# A nanobody against an IS630 family transposase

The target is an IS630 family transposase from Chryseobacterium, possibly a single domain of it.

Target sequence: MRCWLKPLQNQEEYLLKSEQLKSLMSLAKDDYLDLYFADESGFSLTPSISYHWQQKNENVKIVPRHSKRINVFGIMSKNNDLFQCHHMGKITSDFVIQAINEFSNIITKKTVICLDNARIHHSKEFQTQISRWKKLDIDIFYLPKYSPHLNSIEILWRKIKYEWLRAKDYSSWETLEKALENIFSGFGNIYNIIFK

Starting nanobody: EVQLVESGGGLVQPGGSLRLSCAASGFTTFFNKKGWFRQAPGQEREFVALIKWDDGSTDYEDSAKGRFTISRDNAKNTVYLQMNSLKPEDTGVYFCAATFMSKNSPGKFNYWGQGTQVTVSS

Predicted structure:
Amino acid sequence: MRCWLKPLQNQEEYLLKSEQLKSLMSLAKDDYLDLYFADESGFSLTPSISYHWQQKNENVKIVPRHSKRINVFGIMSKNNDLFQCHHMGKITSDFVIQAINEFSNIITKKTVICLDNARIHHSKEFQTQISRWKKLDIDIFYLPKYSPHLNSIEILWRKIKYEWLRAKDYSSWETLEKALENIFSGFGNIYNIIFK
Amino acid sequence: EVQLVESGGGLVQPGGSLRLSCAASGFTTFFNKKGWFRQAPGQEREFVALIKWDDGSTDYEDSAKGRFTISRDNAKNTVYLQMNSLKPEDTGVYFCAATFMSKNSPGKFNYWGQGTQVTVSS
């Protein structure tokens, strides 16, 4: 009896958070605040190397073996504004905290950052920063659990991985990093997304 | 933390040349634009040159056109200012600047270096 009530609570939370997000989008449209969507994405040469191999051997997978990756954290608006930072290591709570601190130097009005419910966004270190960011006019809004379709920056990751990056870009780390640099530096101008 | 470090300043005679360098270090981002500004004693900081990172297009203040060239080395995340035919009025502290936002701060720069002194005198 108690176990089946948890799906109903998740539906109620989803509906509440969805309505709150709609209200935030309305306020952003009316220019009362800036609304951003933030998320992490990883880029590696392994998908390029394994792509041909997996097509021939459907049961074979490349297991990550501490392979090198360019890990990006982005903060994007639906107006094609993008703050982004990267490194070769894991994205940790401290990395995200530092990214939001850097982002706080460029805001011009009350700002809301939408984040998913990853553990690094709920760490003790992260939670202690929320009150400080609020004093800087930055509020964190947690999206509903299991709702990647509500995180508009997911569209950016798909555009980069499936439309803007080319096969030649995966030929080396240098070419991949240069391709990402071209895409990110040109976002909002050469590279853009029309959001509905 | 992002740090911009300038180098290449110095004392030069009128008509001489200098090449300024600006390297970025620390917290890594793909910058949208980088540029150079200068400030003479008692004056406000003024624009000299910029380069857009996406297409490499450049812009210069009028007195720098034809004498100064801004360029980049993407592999080192470094921007250069080649200054030729220097005049005494070019004297000042030259600051490297960068930004990573396109829309919320159009044409504005979020990061500044410490500056490097350029002195043009006989």

Numbering runs sequentially along each chain and follows no antibody scheme. The site is a target strand, Asn80 to His86, together with a helix bearing Glu102 and Ile106 and another bearing Glu181 and Ser185, which leads into a loop. The nanobody's first binding loop, CDR1, touches the strand and both helices. CDR2 lies near target Ser185, while CDR3 meets the start of the strand and target Glu102 and Ile106.

All structures and binding outcomes here are computed rather than measured. Each mutant is made from the current lead, initially the starting nanobody, and its swaps are kept only if predicted binding improves. Residues belong to the nanobody unless assigned to the target.

## 1. Positions 101 and 104

Relative to the starting nanobody, swapping methionine 101 to isoleucine and asparagine 104 to arginine lowers predicted affinity. Met101 rests against target Asp81 and Ile106, while Asn104 only grazes that aspartate. Branched isoleucine may fit less well than flexible methionine, but the mutant cannot be placed reliably, and either swap could be responsible.

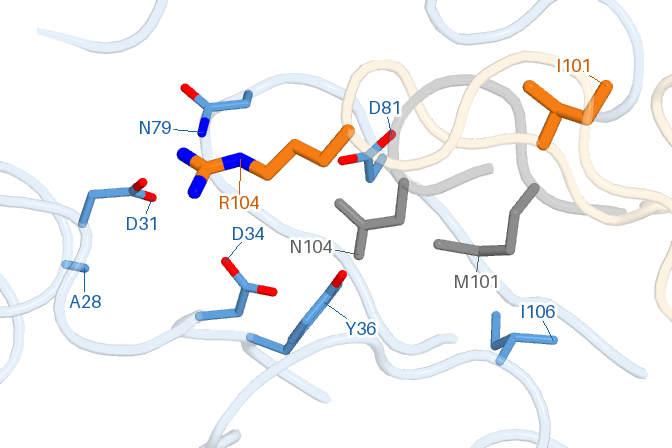
Methionine 101 to isoleucine and asparagine 104 to arginine are overlaid on the earlier pose near target Tyr36, Asp81 and Ile106, with old side chains gray, new ones orange and target residues blue. Only one of the repeated predictions is pictured each time, with dashes for its possible hydrogen bonds; a bond that most other predictions lack is treated as absent in the text.

## 2. Positions 29 and 102

Modelled with the target, the mutant combining threonine 29 to tyrosine and serine 102 to arginine seems a weaker binder. Thr29 hydrogen-bonds to target Gln84, and Ser102 lies at the edge of contact with target Asn80 and Phe187. Larger side chains may crowd these places, though the mutant's placement is too uncertain to tell.

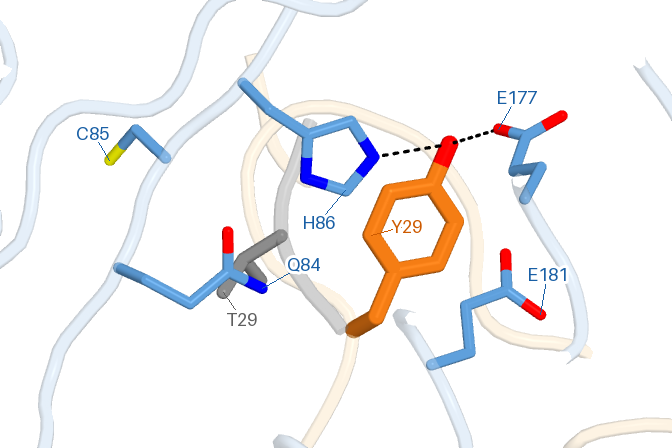
Threonine 29 to tyrosine is shown near target Gln84, Cys85 and His86.

## 3. Position 32

Swapping asparagine 32 to glutamine appears to leave modelled binding unaffected. The longer amide keeps the hydrogen bond to the backbone of target Ser185 and also reaches that of target Phe184. Meanwhile Phe30 loses its packing against target Glu177, which may offset the gain.

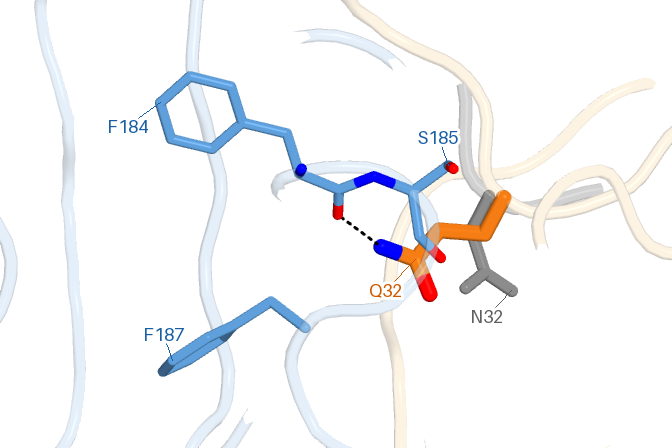
Asparagine 32 to glutamine is shown beside target Phe184, Ser185 and Phe187.

## 4. Position 27

There is reason to expect that swapping phenylalanine 27 to aspartate weakens binding. The ring occupies a largely nonpolar patch formed by target Phe83, Cys85, Phe95, Gln98, Ala99 and Glu102. No dependable model of the mutant complex emerges, but a short carboxylate would probably leave this space unfilled and be costly to bury beside a glutamate.

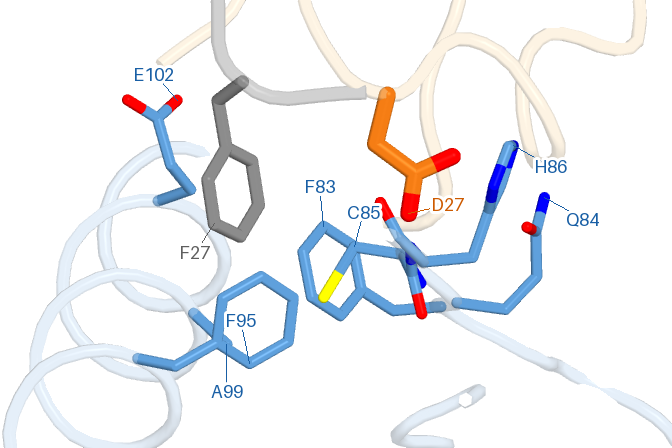
Phenylalanine 27 to aspartate is overlaid on the earlier pose among target Phe83, Cys85, Phe95 and Glu102.

## 5. Positions 100 and 107

Against the starting nanobody, swapping phenylalanine 100 to leucine and glycine 107 to arginine raises predicted affinity, giving a new lead. Leu100 keeps the ring's contact with target Phe83 but not with target Ile106, and Arg107 finds no lasting partner. Elsewhere, Met101 reaches target Tyr36, and the Val2 backbone hydrogen-bonds to target Glu102, although Trp53 and Lys103 give up contacts. The interface may settle better overall, but neither swap can be credited alone.

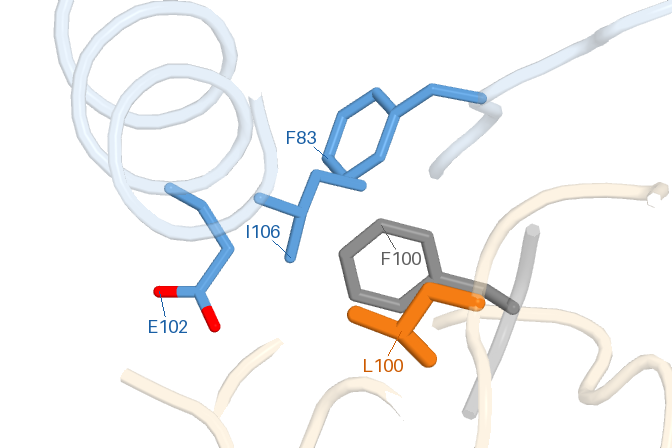
Phenylalanine 100 to leucine is shown with target Phe83, Glu102 and Ile106.

## 6. Positions 29 and 110

The mutant with threonine 29 to glycine and asparagine 110 to aspartate seems no different as a binder in the model. Glycine forfeits the hydrogen bonds to target Gln84, while Thr28 bonds more extensively with target His86. Asp110 touches target Ile106 as asparagine does. Opposing effects could be cancelling, and neither swap is kept.

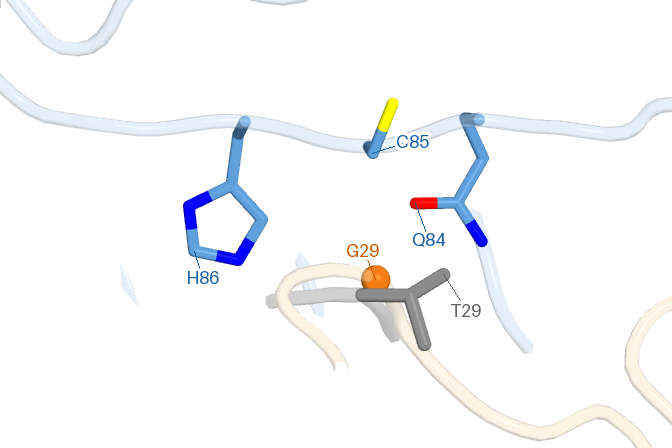
Threonine 29 to glycine is shown along target Gln84, Cys85 and His86.

## 7. Positions 110 and 111

This model combines asparagine 110 to phenylalanine with tyrosine 111 to asparagine, and the pair appears to impair binding. Phe110 still meets target Ile106. Tyr111 hydrogen-bonds to target Glu102 and lies against target Ile106, whereas the shorter Asn111 scarcely reaches either, a plausible source of the loss.

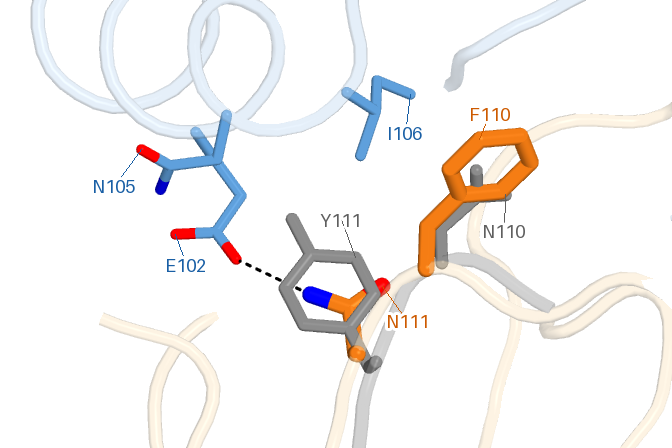
Asparagine 110 to phenylalanine and tyrosine 111 to asparagine are shown near target Glu102, Asn105 and Ile106.

## 8. Position 111

Swapping tyrosine 111 to arginine is expected to strengthen binding, and this mutant becomes the current lead. A salt bridge with target Glu102 replaces the tyrosine's hydrogen bonds and packing, suggesting that a long cation suits this acidic spot. Met101 also gains contact with target Phe103, and Ser102 with target Phe187, though some other packing is lost.

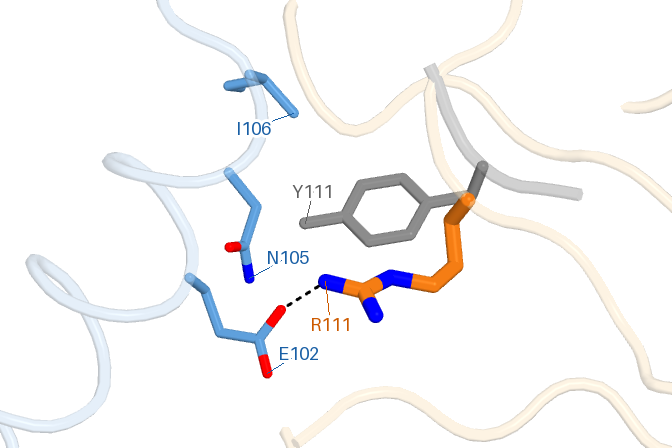
Tyrosine 111 to arginine is shown with target Glu102, Asn105 and Ile106.

## 9. Position 32

With the current lead as baseline, swapping asparagine 32 to glutamine leaves predicted affinity level. The amide bonds to the target backbone at Phe184 and Phe187 instead of Ser185. Ser102, however, loses its backbone pairing with target Leu82, so contacts seem merely to be traded.

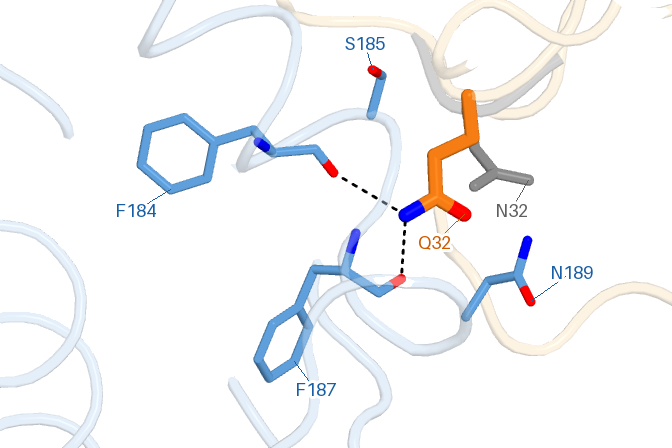
Asparagine 32 to glutamine is shown near target Phe184, Ser185, Phe187 and Asn189.

## 10. Position 110

Modelled in the complex, the asparagine 110 to aspartate mutant seems a stronger binder and takes over as lead. Both side chains rest on target Ile106, so the local contact does not explain the gain. Met101 recovers its packing against target Phe83, perhaps because the new charge subtly alters how CDR3 sits.

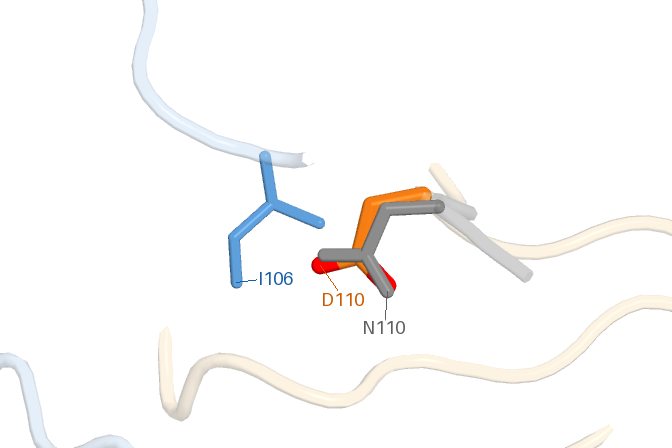
Asparagine 110 to aspartate is shown beside target Ile106.

## 11. Positions 32 and 104

Here asparagine 32 to glutamine is modelled with asparagine 104 to arginine, and the pair appears to enhance binding. Both are carried forward. Gln32 extends its hydrogen bonding from the backbone of target Ser185 to target Phe184 and Phe187. Arg104 only brushes target Ile106, where Asn104 has no stable contact, and Lys103 gains packing on target Gly188. Since glutamine alone is neutral in earlier leads, the benefit may depend on the arginine or the combination.

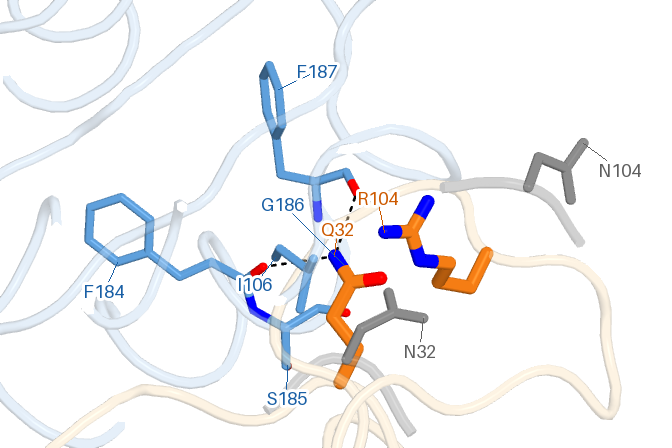
Asparagine 32 to glutamine and asparagine 104 to arginine are shown with target Ile106 and Phe184 to Phe187.

## 12. Positions 103 and 111

There is reason to expect much weaker binding from swapping lysine 103 to arginine and arginine 111 to tyrosine. Arg103 still touches target Asn80 but lacks lysine's hydrogen bond to the backbone of target Asn79. Tyr111 reduces the salt bridge with target Glu102 to a hydrogen bond, and Ser102 loses backbone pairing with target Leu82. CDR3 thus seems to loosen on both strand and helix.

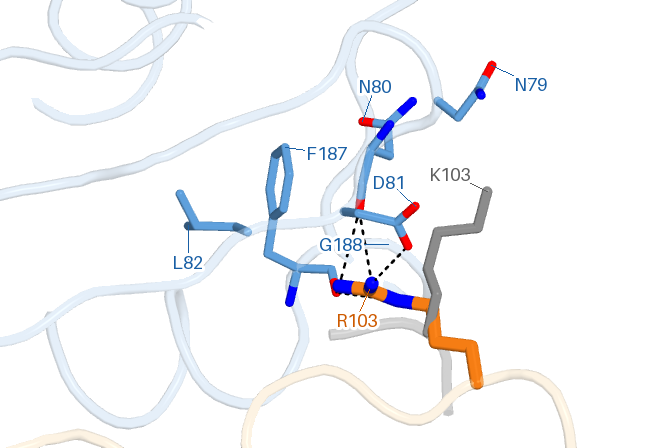
Lysine 103 to arginine is shown near target Asn79, Asn80 and Gly188.

## 13. Position 111

Compared with the current lead, swapping arginine 111 to tyrosine alone lowers predicted affinity. The salt bridge with target Glu102 again becomes a hydrogen bond, and the Ser102 backbone again parts from target Leu82. The drop is smaller than in the preceding mutant, implying that Arg103 adds its own penalty there despite preserving the charge.

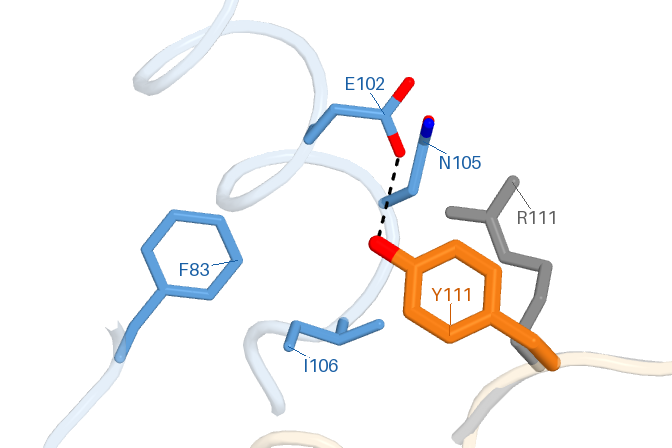
Arginine 111 to tyrosine is shown with target Phe83, Glu102 and Ile106.

## 14. Positions 34 and 111

The mutant pairing lysine 34 to methionine with arginine 111 to tyrosine is modelled as a weaker binder. Neither residue at position 34 steadily engages the target. Tyr111 now hydrogen-bonds to both side chain and backbone of target Glu102 and leans on target Ile106, yet this apparently cannot replace the salt bridge.

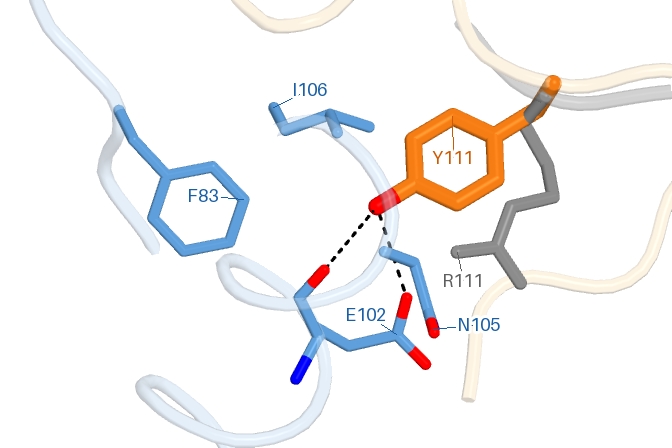
Arginine 111 to tyrosine is shown near target Glu102, Asn105 and Ile106.

## 15. Position 54

Swapping aspartate 54 to serine appears to have no effect on modelled binding, so the lead stands. Either small side chain sits against target Ser185, and no other contacts change. The negative charge seems dispensable at this CDR2 position.

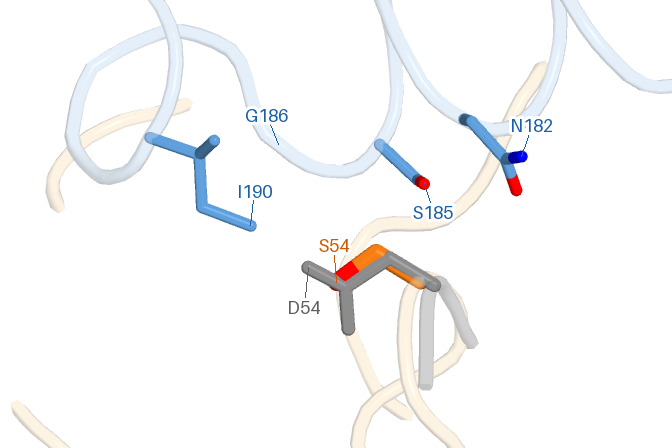
Aspartate 54 to serine is shown beside target Asn182, Ser185 and Gly186.

## 16. Positions 34 and 54

Swapping lysine 34 to methionine and aspartate 54 to glutamine is expected to strengthen binding, and both enter the lead. The longer Gln54 spreads from target Ser185 onto target Asn182 and Gly186, although Gln32 loses some hydrogen bonding. Met34, like lysine, has no regular target partner. Glutamine's reach is the more direct explanation, but an indirect contribution from methionine remains possible.

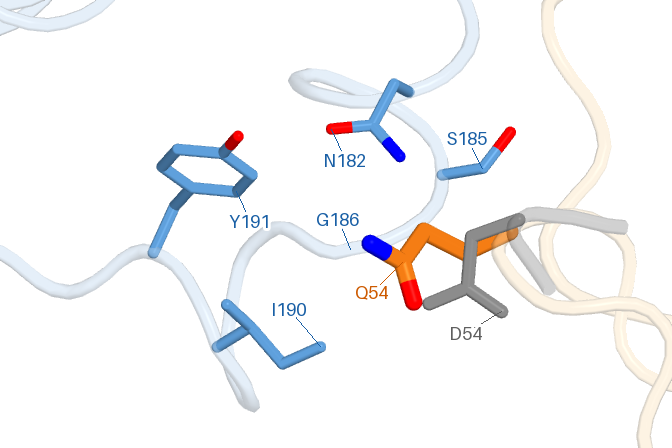
Aspartate 54 to glutamine is shown with target Asn182, Ser185, Gly186 and Ile190.

## 17. Positions 100 and 102

Against the current lead, swapping leucine 100 to isoleucine and serine 102 to threonine sharply lowers predicted affinity. Leu100 by now touches target Phe83, Glu102 and Ile106, while Ile100 retains only the phenylalanine. Thr102 preserves serine's hydrogen bonds to target Asn80 and Leu82 and adds packing on the latter. Both newcomers branch next to the backbone and may strain the loop, but the contacts alone hardly explain so large a loss.

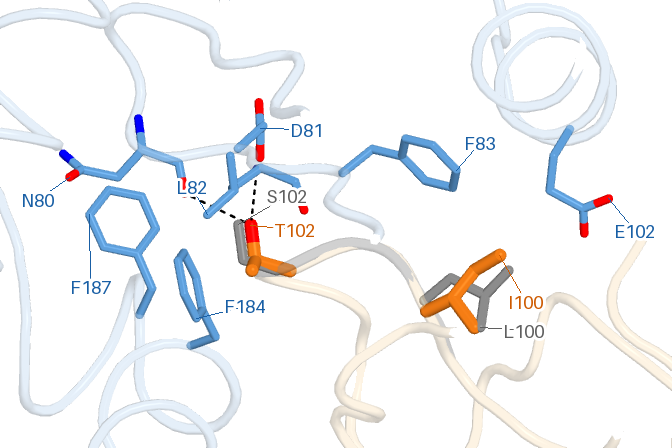
Leucine 100 to isoleucine and serine 102 to threonine are shown among target Asn80, Leu82, Phe83 and Phe187.

## 18. Position 110

In the modelled complex, the aspartate 110 to tryptophan mutant seems a weaker binder. Aspartate's contact with target Ile106 disappears, and Phe109 instead settles against target Ile106 and Thr108. The bulky indole may force a less favorable arrangement of CDR3.

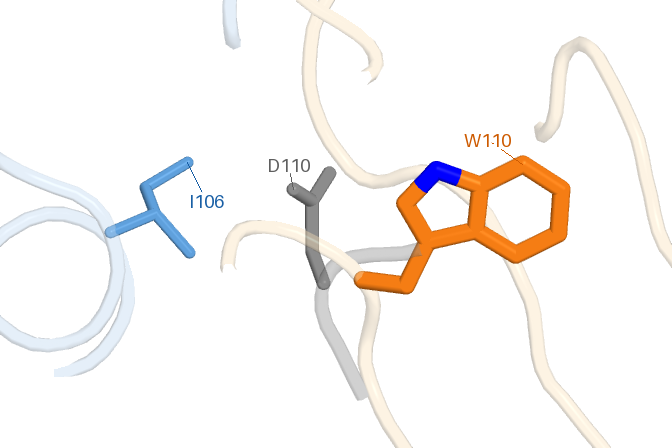
Aspartate 110 to tryptophan is shown near target Ile106.

## What the target wants from a binder

The best design is mutant 16, predicted to bind far better than the starting nanobody. It carries Gln32, Met34, Gln54, Leu100, Arg104, Arg107, Asp110 and Arg111.

Final sequence: EVQLVESGGGLVQPGGSLRLSCAASGFTTFFQKMGWFRQAPGQEREFVALIKWQDGSTDYEDSAKGRFTISRDNAKNTVYLQMNSLKPEDTGVYFCAATLMSKRSPRKFDRWGQGTQVTVSS

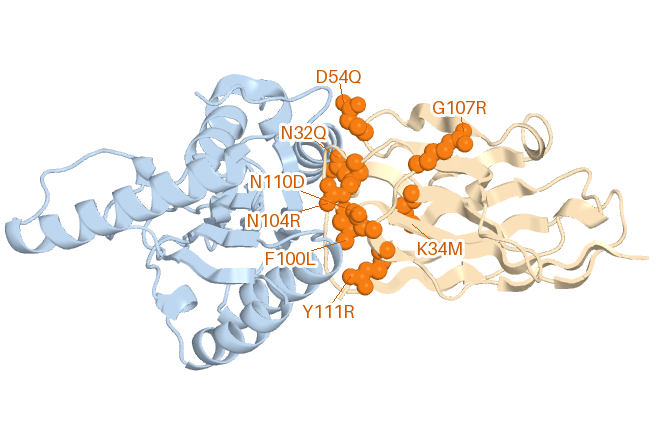
The final complex is shown with the target pale blue, the nanobody pale orange and side chains that differ from the start as orange spheres.

The predictions favor a nonpolar center bordered by well-placed polar groups. Aromatic Phe27 covers the patch around target Phe83 and Phe95, and Phe30, never varied here, bridges the strand and the helix bearing target Phe184. Leu100 and flexible Met101 pack around target Phe83 and Ile106. Small, polar Ser102 and slender Lys103 hydrogen-bond to the target backbone near the start of the strand.

The clearest predicted preferences are arginine at position 111, opposite target Glu102, and compact aspartate at 110. Glutamines at 32 and 54 reach the helix end around target Ser185, but their gains come only in paired swaps, as do those of Met34, Arg104 and Arg107.

The predictions disfavor aspartate at 27, tryptophan at 110, a return to tyrosine at 111 and, at least alongside that tyrosine, arginine at 103. Paired swaps also caution against added bulk at 29 and 102, and against branching next to the backbone at 100 to 102, where even conservative substitutions can be costly.